# Substitutions in an antibody Fv directed at a Mesorhizobium DUF6894 protein

An aspartate, the first of three in a row, marked the site on the target, a DUF6894 domain-containing protein from an unclassified Mesorhizobium. Its acidic loop lay beside strands and a helix bearing hydrophobic side chains. Nothing was measured: all structures and effects on binding were computed.

Target: MNRYFFDVYNSDGQVLDDDGQFFESRDRARAEALRILHDIARDEMPDRDLVKLTVKVRSDGGAQMFEASLILTSGWSA

Starting Fv: VH: QVQLVQSGAEVKKPGSSVKVSCKASGYTYGISAFHWVRQAPGQGLEWMGWIRAFFGTEQYNEKFKGRVTITADKSTSTAYMELSSLRSEDTAVYYCARNEEGFMYWGQGTTVTVSS VL: DIQMTQSPSSLSASVGDRVTITCKASQNINNNLAWYQQKPGKAPKSLISSASTLASGVPSRFSGSGSGTDFTLTISSLQPEDFATYFCQQRGSSSSTFGQGTKVEIK

In silico complex, binder last:
């Protein structure tokens, strides 16, 4: 079991995870980051043409080990 | 600085349940976990569990398995701890706490007395 | 669970004395250790995080050291307001645990 921290970034700024959470492996932490990203995107449906949401995973030593982003772009077709 | 305000003292009968609230205000908001810790009279501190409301996860100390439920309302920055099937040994002060940059900020405590 | 053993359980000391309190973890927790002060009838107060990082507003007479399994809280010159119970907490596993506490009594 190792501890991983999930920092969240959006167009308004960042929120750092001070608590972290323990997982069996970094693959489990990666899966959690993707789940968090999905949940944020579902709950934050902006009316902008470009939106970027990012979750960065840090190890207990502070090094970033994984990053995932959802990018929404939209536009009318000619 | 974060401030945590807990609900008032409770006197309960054995076999009943208690639900303690903890409202966070100030700088910290959103992703910090709410920790619950209790202290029986003259005893040390005992970690009960946490809720990471922003991340949708919680964890409990195995000692309280099946008797403790921790919930949160993100819109009001309030956490709740419910302890069921109360016994006299559950008489304690119940604290909530939040971690900010490695340091825990504690609520004022809620005294729960379980007596017949 | 990781067991935390504090020593001593209580001590008596005079104002100006150097006080040393130790915590031993049953497993390696790196530097994931915090120290707390608790006065009667009050909530615990954070003193130290990450084994050695002093909280804002805590007097410099408090210091922490150690890593791995053996940790020490030192009060370099005991003051009357330092009469309290001190706890360590490990944060190196998914289920946190506290030491049993050390009551510091002023002679």
């Amino acid at each position: 079991m190792n501890r991983y921290f999930f920092d969240v970034y959006n167009s308004d700024g960042q929120v750092l995870d001070d608590d972290g959470q323990f997982f069996e492996s970094r693959d489990r932490a990666r899966a959690e980051a993707l789940r968090i990203l999905h949940d944020i995107a579902r709950d934050e449906m902006p009316d902008r043409d470009l939106v970027k949401l990012t979750v960065k995973v840090r190890s207990d030593g502070g090094a970033q080990m994984f990053e995932a982003s959802l990018i929404l772009t939209s536009g009318w077709s000619a | 600085q974060v401030q945590l305000v807990q609900s008032g003292a409770e006197v309960k009968k054995p076999g009943s349940s208690v639900k303690v609230s903890c409202k966070a205000s100030g700088y910290t908001y959103g992703i910090s976990a709410f920790h619950w810790v209790r202290q029986a009279p003259g005893q040390g501190l005992e970690w009960m569990g946490w809720i990471r409301a922003f991340f949708g996860t919680e964890q409990y100390n195995e000692k309280f398995k099946g008797r403790v439920t921790i919930t949160a309302d993100k819109s009001t920055s309030t956490a709740y701890m419910e302890l069921s099937s109360l016994r006299s040994e559950d008489t304690a002060v119940y604290y909530c706490a939040r971690n900010e940059e490695g340091f825990m900020y504690w609520g004022q405590g809620t005294t729960v007395t379980v007596s017949s | 669970d990781i067991q935390m053993t504090q020593s001593p359980s209580s001590l008596s000391a005079s104002v100006g004395d150097r006080v040393t309190i130790t915590c031993k973890a049953s497993q390696n927790i790196n530097n994931n250790l915090a120290w707390y002060q608790q006065k009667p009838g009050k909530a615990p107060k954070s003193l130290i995080s990450s084994a050695s990082t002093l909280a804002s507003g805590v007097p410099s007479r408090f210091s922490g050291s150690g890593s791995g399994t053996d940790f020490t809280l030192t009060i370099s010159s005991l003051q009357p307001e330092d009469f309290a119970t001190y706890f360590c907490q490990q944060r190196g596993s998914s289920s946190s645990t506290f030491g049993q506490g050390t009551k510091v009594e002023i002679k």

Numbering was sequential along each chain. Each variant was made from, and compared with, the best design so far, called the template.

## 1. VH R52W and VH F55K

VH R52W with VH F55K was a probable impairment of binding. In CDR-H2, R52 had formed a salt bridge with target D17 and hydrogen bonds to Q21 and the G20 backbone, while F55 lay against target F6, D17 and I36. The variant could not be placed reliably. Losing the charge pair, putting lysine on a largely hydrophobic patch, or both may have been responsible.

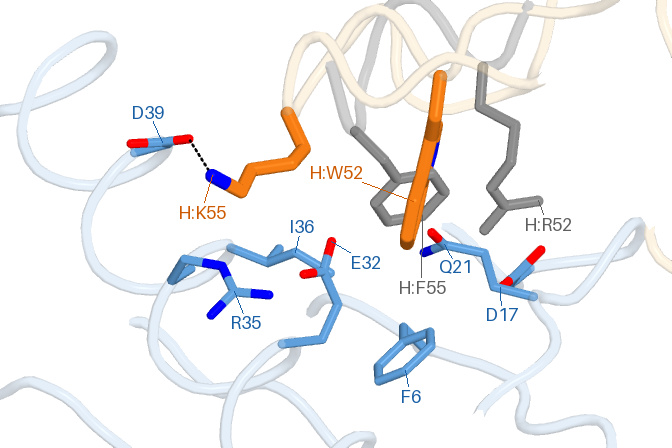
VH R52W and F55K near target D17, Q21, F6 and I36, with old side chains gray, new ones orange and target residues blue. These views use one predicted model apiece and draw its polar contacts as dashes; the text counts only contacts that most of the models share.

## 2. VH A33N and VH R52N

Modeling suggested that, upon VH A33N and VH R52N, the binder roughly retained its affinity. N52 only grazed target Q21, but N33 in CDR-H1 kept the backbone hydrogen bond to target D19 and added one to Q21. The pose shifted, bringing VH F55 against target Q21 and E32. These gains may have offset the lost salt bridge. The template was unchanged.

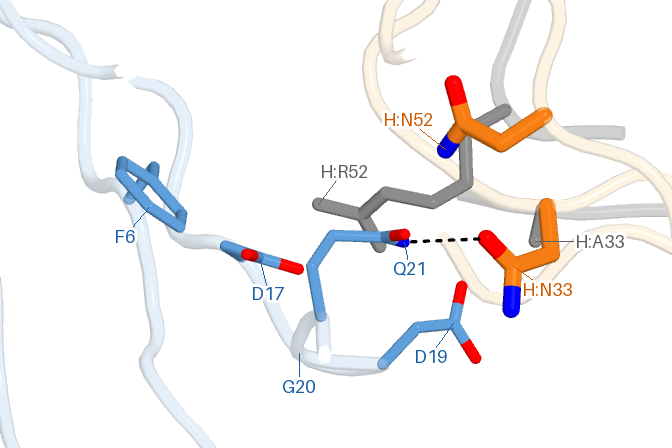
VH A33N and R52N near target D17, D19 and Q21.

## 3. VH S32G and VL G92A

Following VH S32G and VL G92A, predicted binding was reduced. S32 in CDR-H1 had only brushed target D19, and G92 in CDR-L3 target F22. The variant had no dependable pose, which such marginal contacts did not explain.

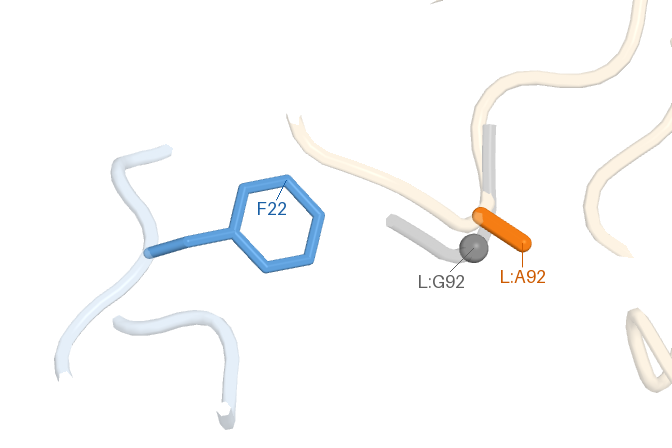
VL G92A beside target F22.

## 4. VH E101A and VL S94I

VH E101A with VL S94I was likely a setback. E101 in CDR-H3 had bonded to target D18 through its backbone, which alanine could in principle do too. S94 in CDR-L3 had rested on target F22, where a branched side chain may have fitted poorly, but the variant's placement was too uncertain to tell.

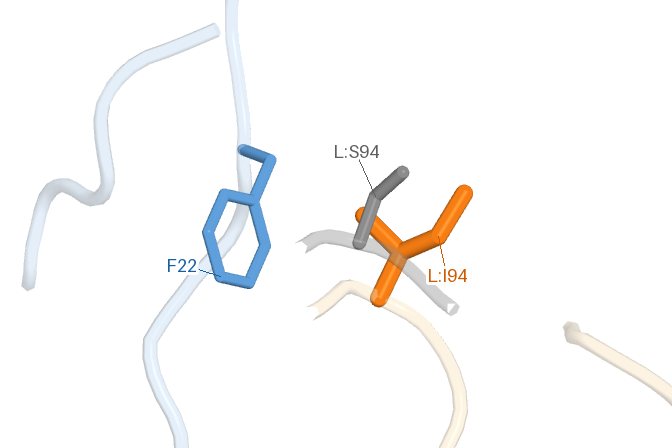
VL S94I beside target F22.

## 5. VL S94L

VL S94L, when placed in the template, shifted predicted binding very unfavorably. Serine's contact with target F22 gave way to an unresolved pose. Although leucine often pairs well with an aromatic ring, this position appeared to prefer something smaller or more polar.

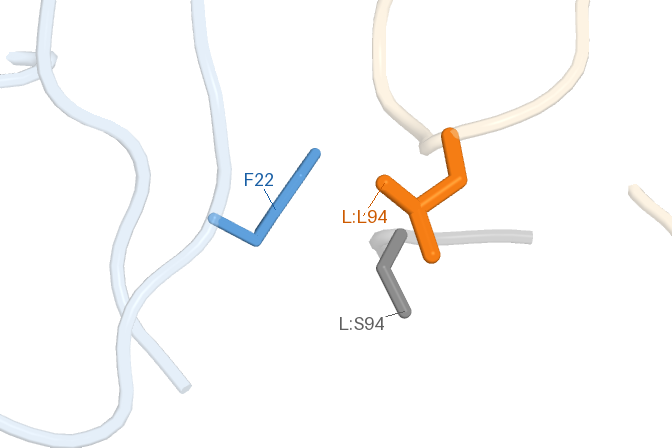
VL S94L beside target F22.

## 6. VH T57S and VL G92Y

VH T57S with VL G92Y probably impaired binding. S57 in CDR-H2 preserved threonine's hydrogen bond to target Q21, and Y92 gained a backbone bond to target R3. However, the pose moved: VH Y29 reached target V8, N10 and I40, while VH F54 left V8 and VH F55 lost D17 and R35. Dislodging these phenylalanines may have outweighed the gains.

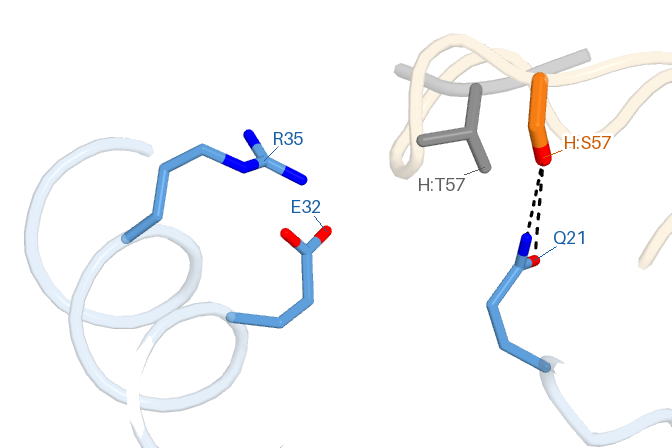
VH T57S near target Q21, E32 and R35.

## 7. VH R52G and VL S93K

Modeling suggested that, upon VH R52G and VL S93K, the binder lost affinity. Glycine removed the side chain that had engaged target D17, G20 and Q21, whereas S93 in CDR-L3 had merely skirted target F22. No reliable complex emerged. The arginine was the likelier loss, though it was not isolated here.

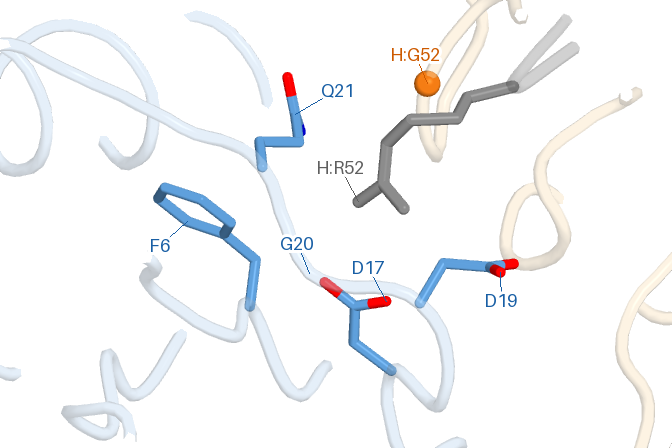
VH R52G near target D17, G20 and Q21.

## 8. VH G30R

Following VH G30R, predicted binding was enhanced. Glycine at this CDR-H1 position had made no lasting contact, whereas arginine lay against target D18 and formed a salt bridge with it. An added positive charge plausibly suited the acidic loop, even though VH A33 lost its packing against target D19. This variant became the template.

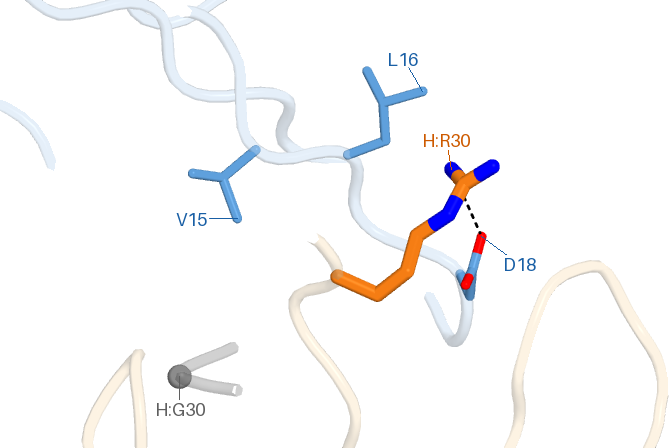
VH G30R near target L16 and D18, with the old binder laid onto the new pose.

## 9. VH R52Y and VL S94L

VH R52Y with VL S94L was likely a step backward. Y52 hydrogen-bonded to target D17 and lay along D19 and Q21, but could not supply arginine's salt bridge and lost the bond to the G20 backbone. L94 contacted target F22, as serine had, so leucine could be accommodated in this setting. Either substitution could have carried the cost.

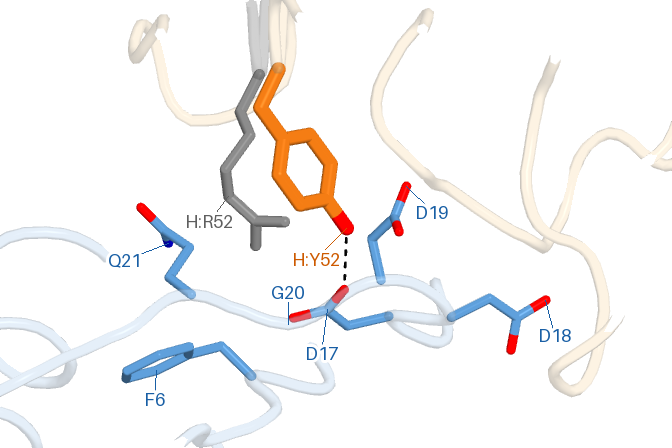
VH R52Y near target D17, D19, G20 and Q21.

## 10. VH I31A and VL S94N

VH I31A and VL S94N, when placed in the template, shifted predicted binding very favorably. I31 in CDR-H1 had contacted target V8 and V15 through D18; alanine kept only a backbone hydrogen bond to L16. VH F54 now reached target V15, perhaps using the vacated room. N94 stayed against target F22 and added a hydrogen bond to its backbone, which leucine and isoleucine side chains cannot offer. VH H35 and W50 lost contact with target D19. Neither substitution was tested alone, and both were carried forward.

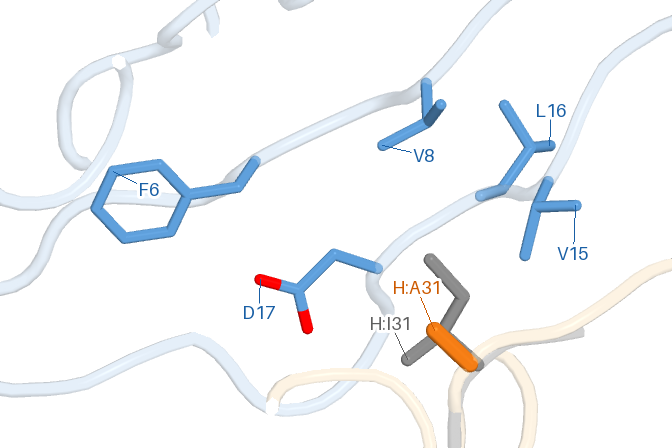
VH I31A near target V8, V15, L16 and D17.

## 11. VH S32T

VH S32T was a probable impairment. Serine had scarcely met target D18 and D19, while threonine pressed against D18. VH H35 regained its bond to target D19, but VH R52 lost its bond to Q21, suggesting that the extra methyl group disturbed the fit along the loop.

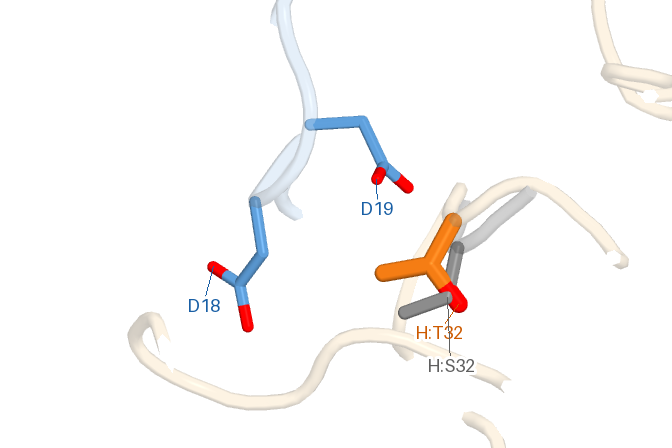
VH S32T beside target D18 and D19.

## 12. VH F54I and VL N32E

Modeling suggested that, upon VH F54I and VL N32E, affinity fell. F54 in CDR-H2 had covered target V8, V15 and I40, whereas the shorter isoleucine hardly reached V15. In CDR-L1, E32 turned asparagine's hydrogen bond with target R3 into a salt bridge but sat near the like charge of target D60. VH R52 also lost its bond to target Q21. Poorer packing and repulsion were both plausible causes.

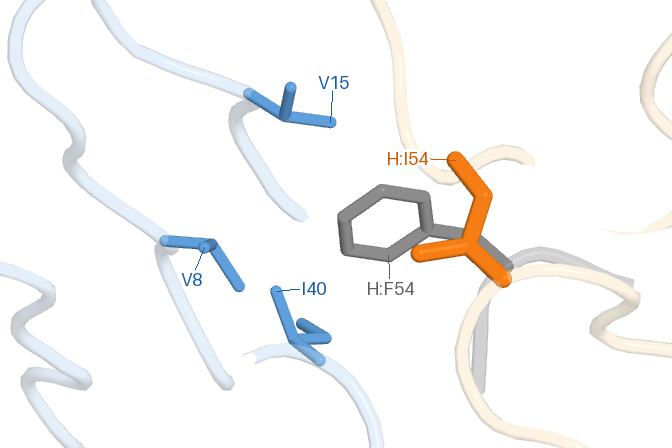
VH F54I near target V8, V15 and I40.

## 13. VH Y29W and VH W50H

Following VH Y29W and VH W50H, computed binding was reduced. In CDR-H1, tyrosine's backbone hydrogen bond to target L16 gave way to glancing tryptophan contacts with Q14, V15 and L16. In CDR-H2, histidine lost tryptophan's faint contact with target Q21. VH R52 again lost its bond to Q21, and gains at VH R30, S32 and H35 apparently did not compensate.

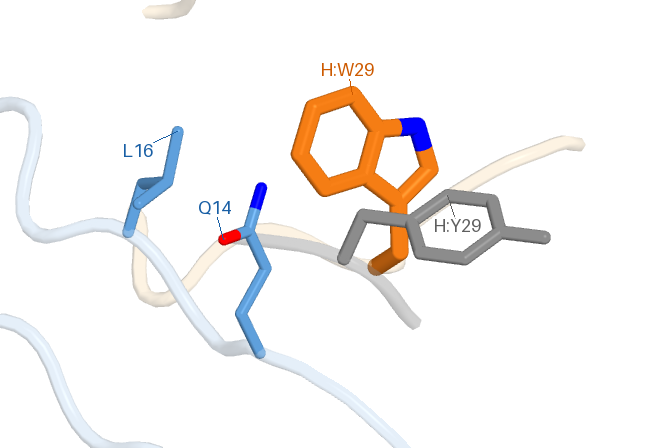
VH Y29W beside target Q14 and L16.

## 14. VH F54Y

VH F54Y was likely a wash. Tyrosine covered target V8, V15 and I40 as phenylalanine had, suggesting that the ring did the work and the hydroxyl added little. The template was retained.

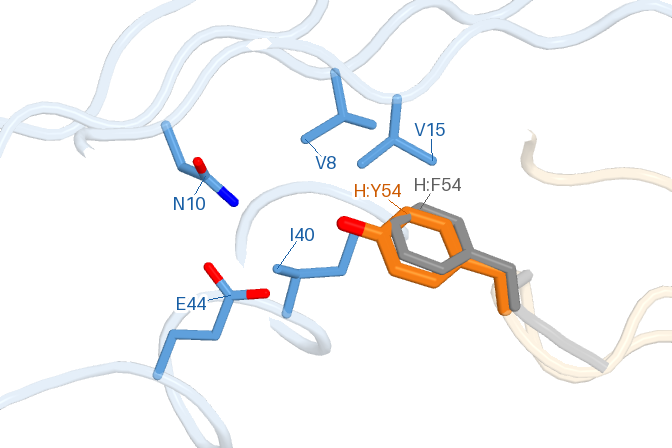
VH F54Y near target V8, V15 and I40.

## 15. VH R52S

VH R52S, when placed in the template, shifted predicted binding unfavorably. Serine made no stable contact, forfeiting the salt bridge to target D17 and the hydrogen bonds to G20 and Q21. This lone substitution supported the inference that arginine's reach and charge mattered, at least without compensation elsewhere.

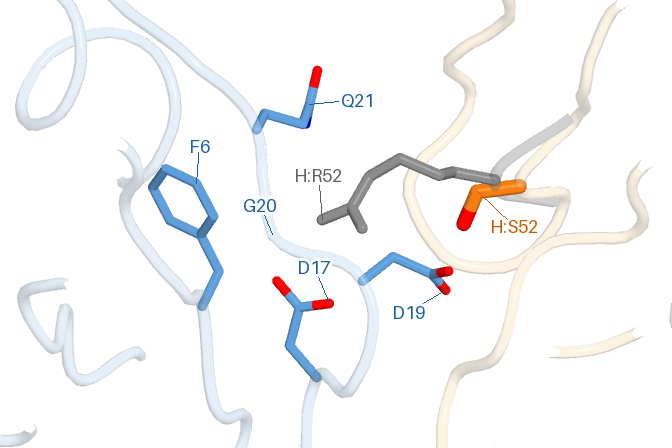
VH R52S near target D17, G20 and Q21.

## 16. VH Y29S and VH E101K

VH Y29S with VH E101K was a probable improvement. S29 bonded to the target L16 backbone, replacing tyrosine's backbone-to-backbone bond. K101 lost glutamate's backbone bond to target D18 and only grazed that residue. Reversing a negative charge near the acidic loop may have helped, but the two contributions were not separated. Both substitutions were kept.

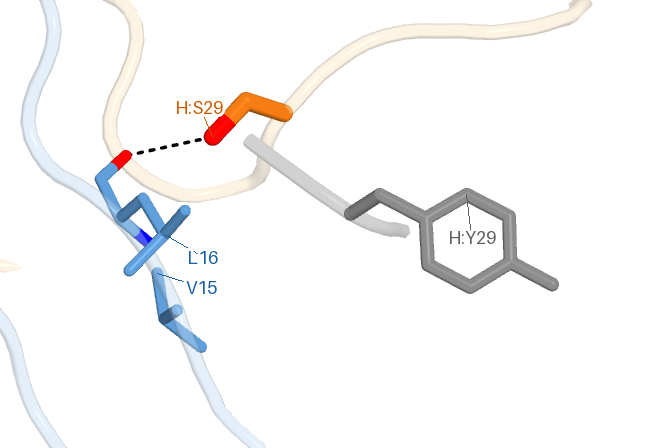
VH Y29S beside target V15 and L16, with the old binder laid onto the new pose.

## The resulting design

Variant 16 was the best overall, carrying VH Y29S, G30R, I31A and E101K with VL S94N. It was predicted to bind far better than the starting Fv, through a confidently modeled interface in which VH R30 now paired with target E44 rather than D18.

Final Fv: VH: QVQLVQSGAEVKKPGSSVKVSCKASGYTSRASAFHWVRQAPGQGLEWMGWIRAFFGTEQYNEKFKGRVTITADKSTSTAYMELSSLRSEDTAVYYCARNEKGFMYWGQGTTVTVSS VL: DIQMTQSPSSLSASVGDRVTITCKASQNINNNLAWYQQKPGKAPKSLISSASTLASGVPSRFSGSGSGTDFTLTISSLQPEDFATYFCQQRGSNSSTFGQGTKVEIK

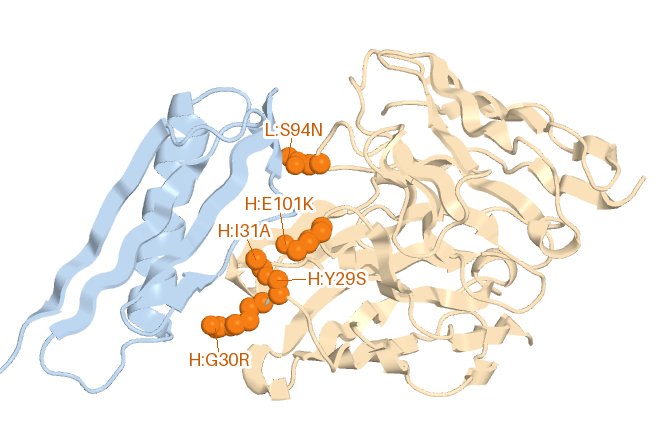
The final complex, with the target pale blue, the binder pale orange and side chains that differ from the start as orange spheres.

## What the predictions favored

The predictions favored positive charge facing the target's acidic residues: arginine at VH 52 for D17, with hydrogen bonds to G20 and Q21, and arginine at VH 30 within reach of D18 or E44. Aromatic rings carried the hydrophobic contacts, with phenylalanine or tyrosine at VH 54 over target V8, V15 and I40, and phenylalanine at VH 55 against F6 and I36.

Small residues at VH 29 and 31, lysine at VH 101 and asparagine at VL 94 were favored, though only as parts of paired substitutions. Hydrogen bonds from VH A33 and N99 to target D19, VH T57 to Q21, and VL N32 and R91 to R3 completed the interface.

The predictions argued against uncompensated loss of VH R52, threonine at VH 32 and leucine at VL 94. More tentatively, they disfavored isoleucine at VH 54 or VL 94, tryptophan at VH 29, lysine at VH 55 and an acidic side chain near target D60.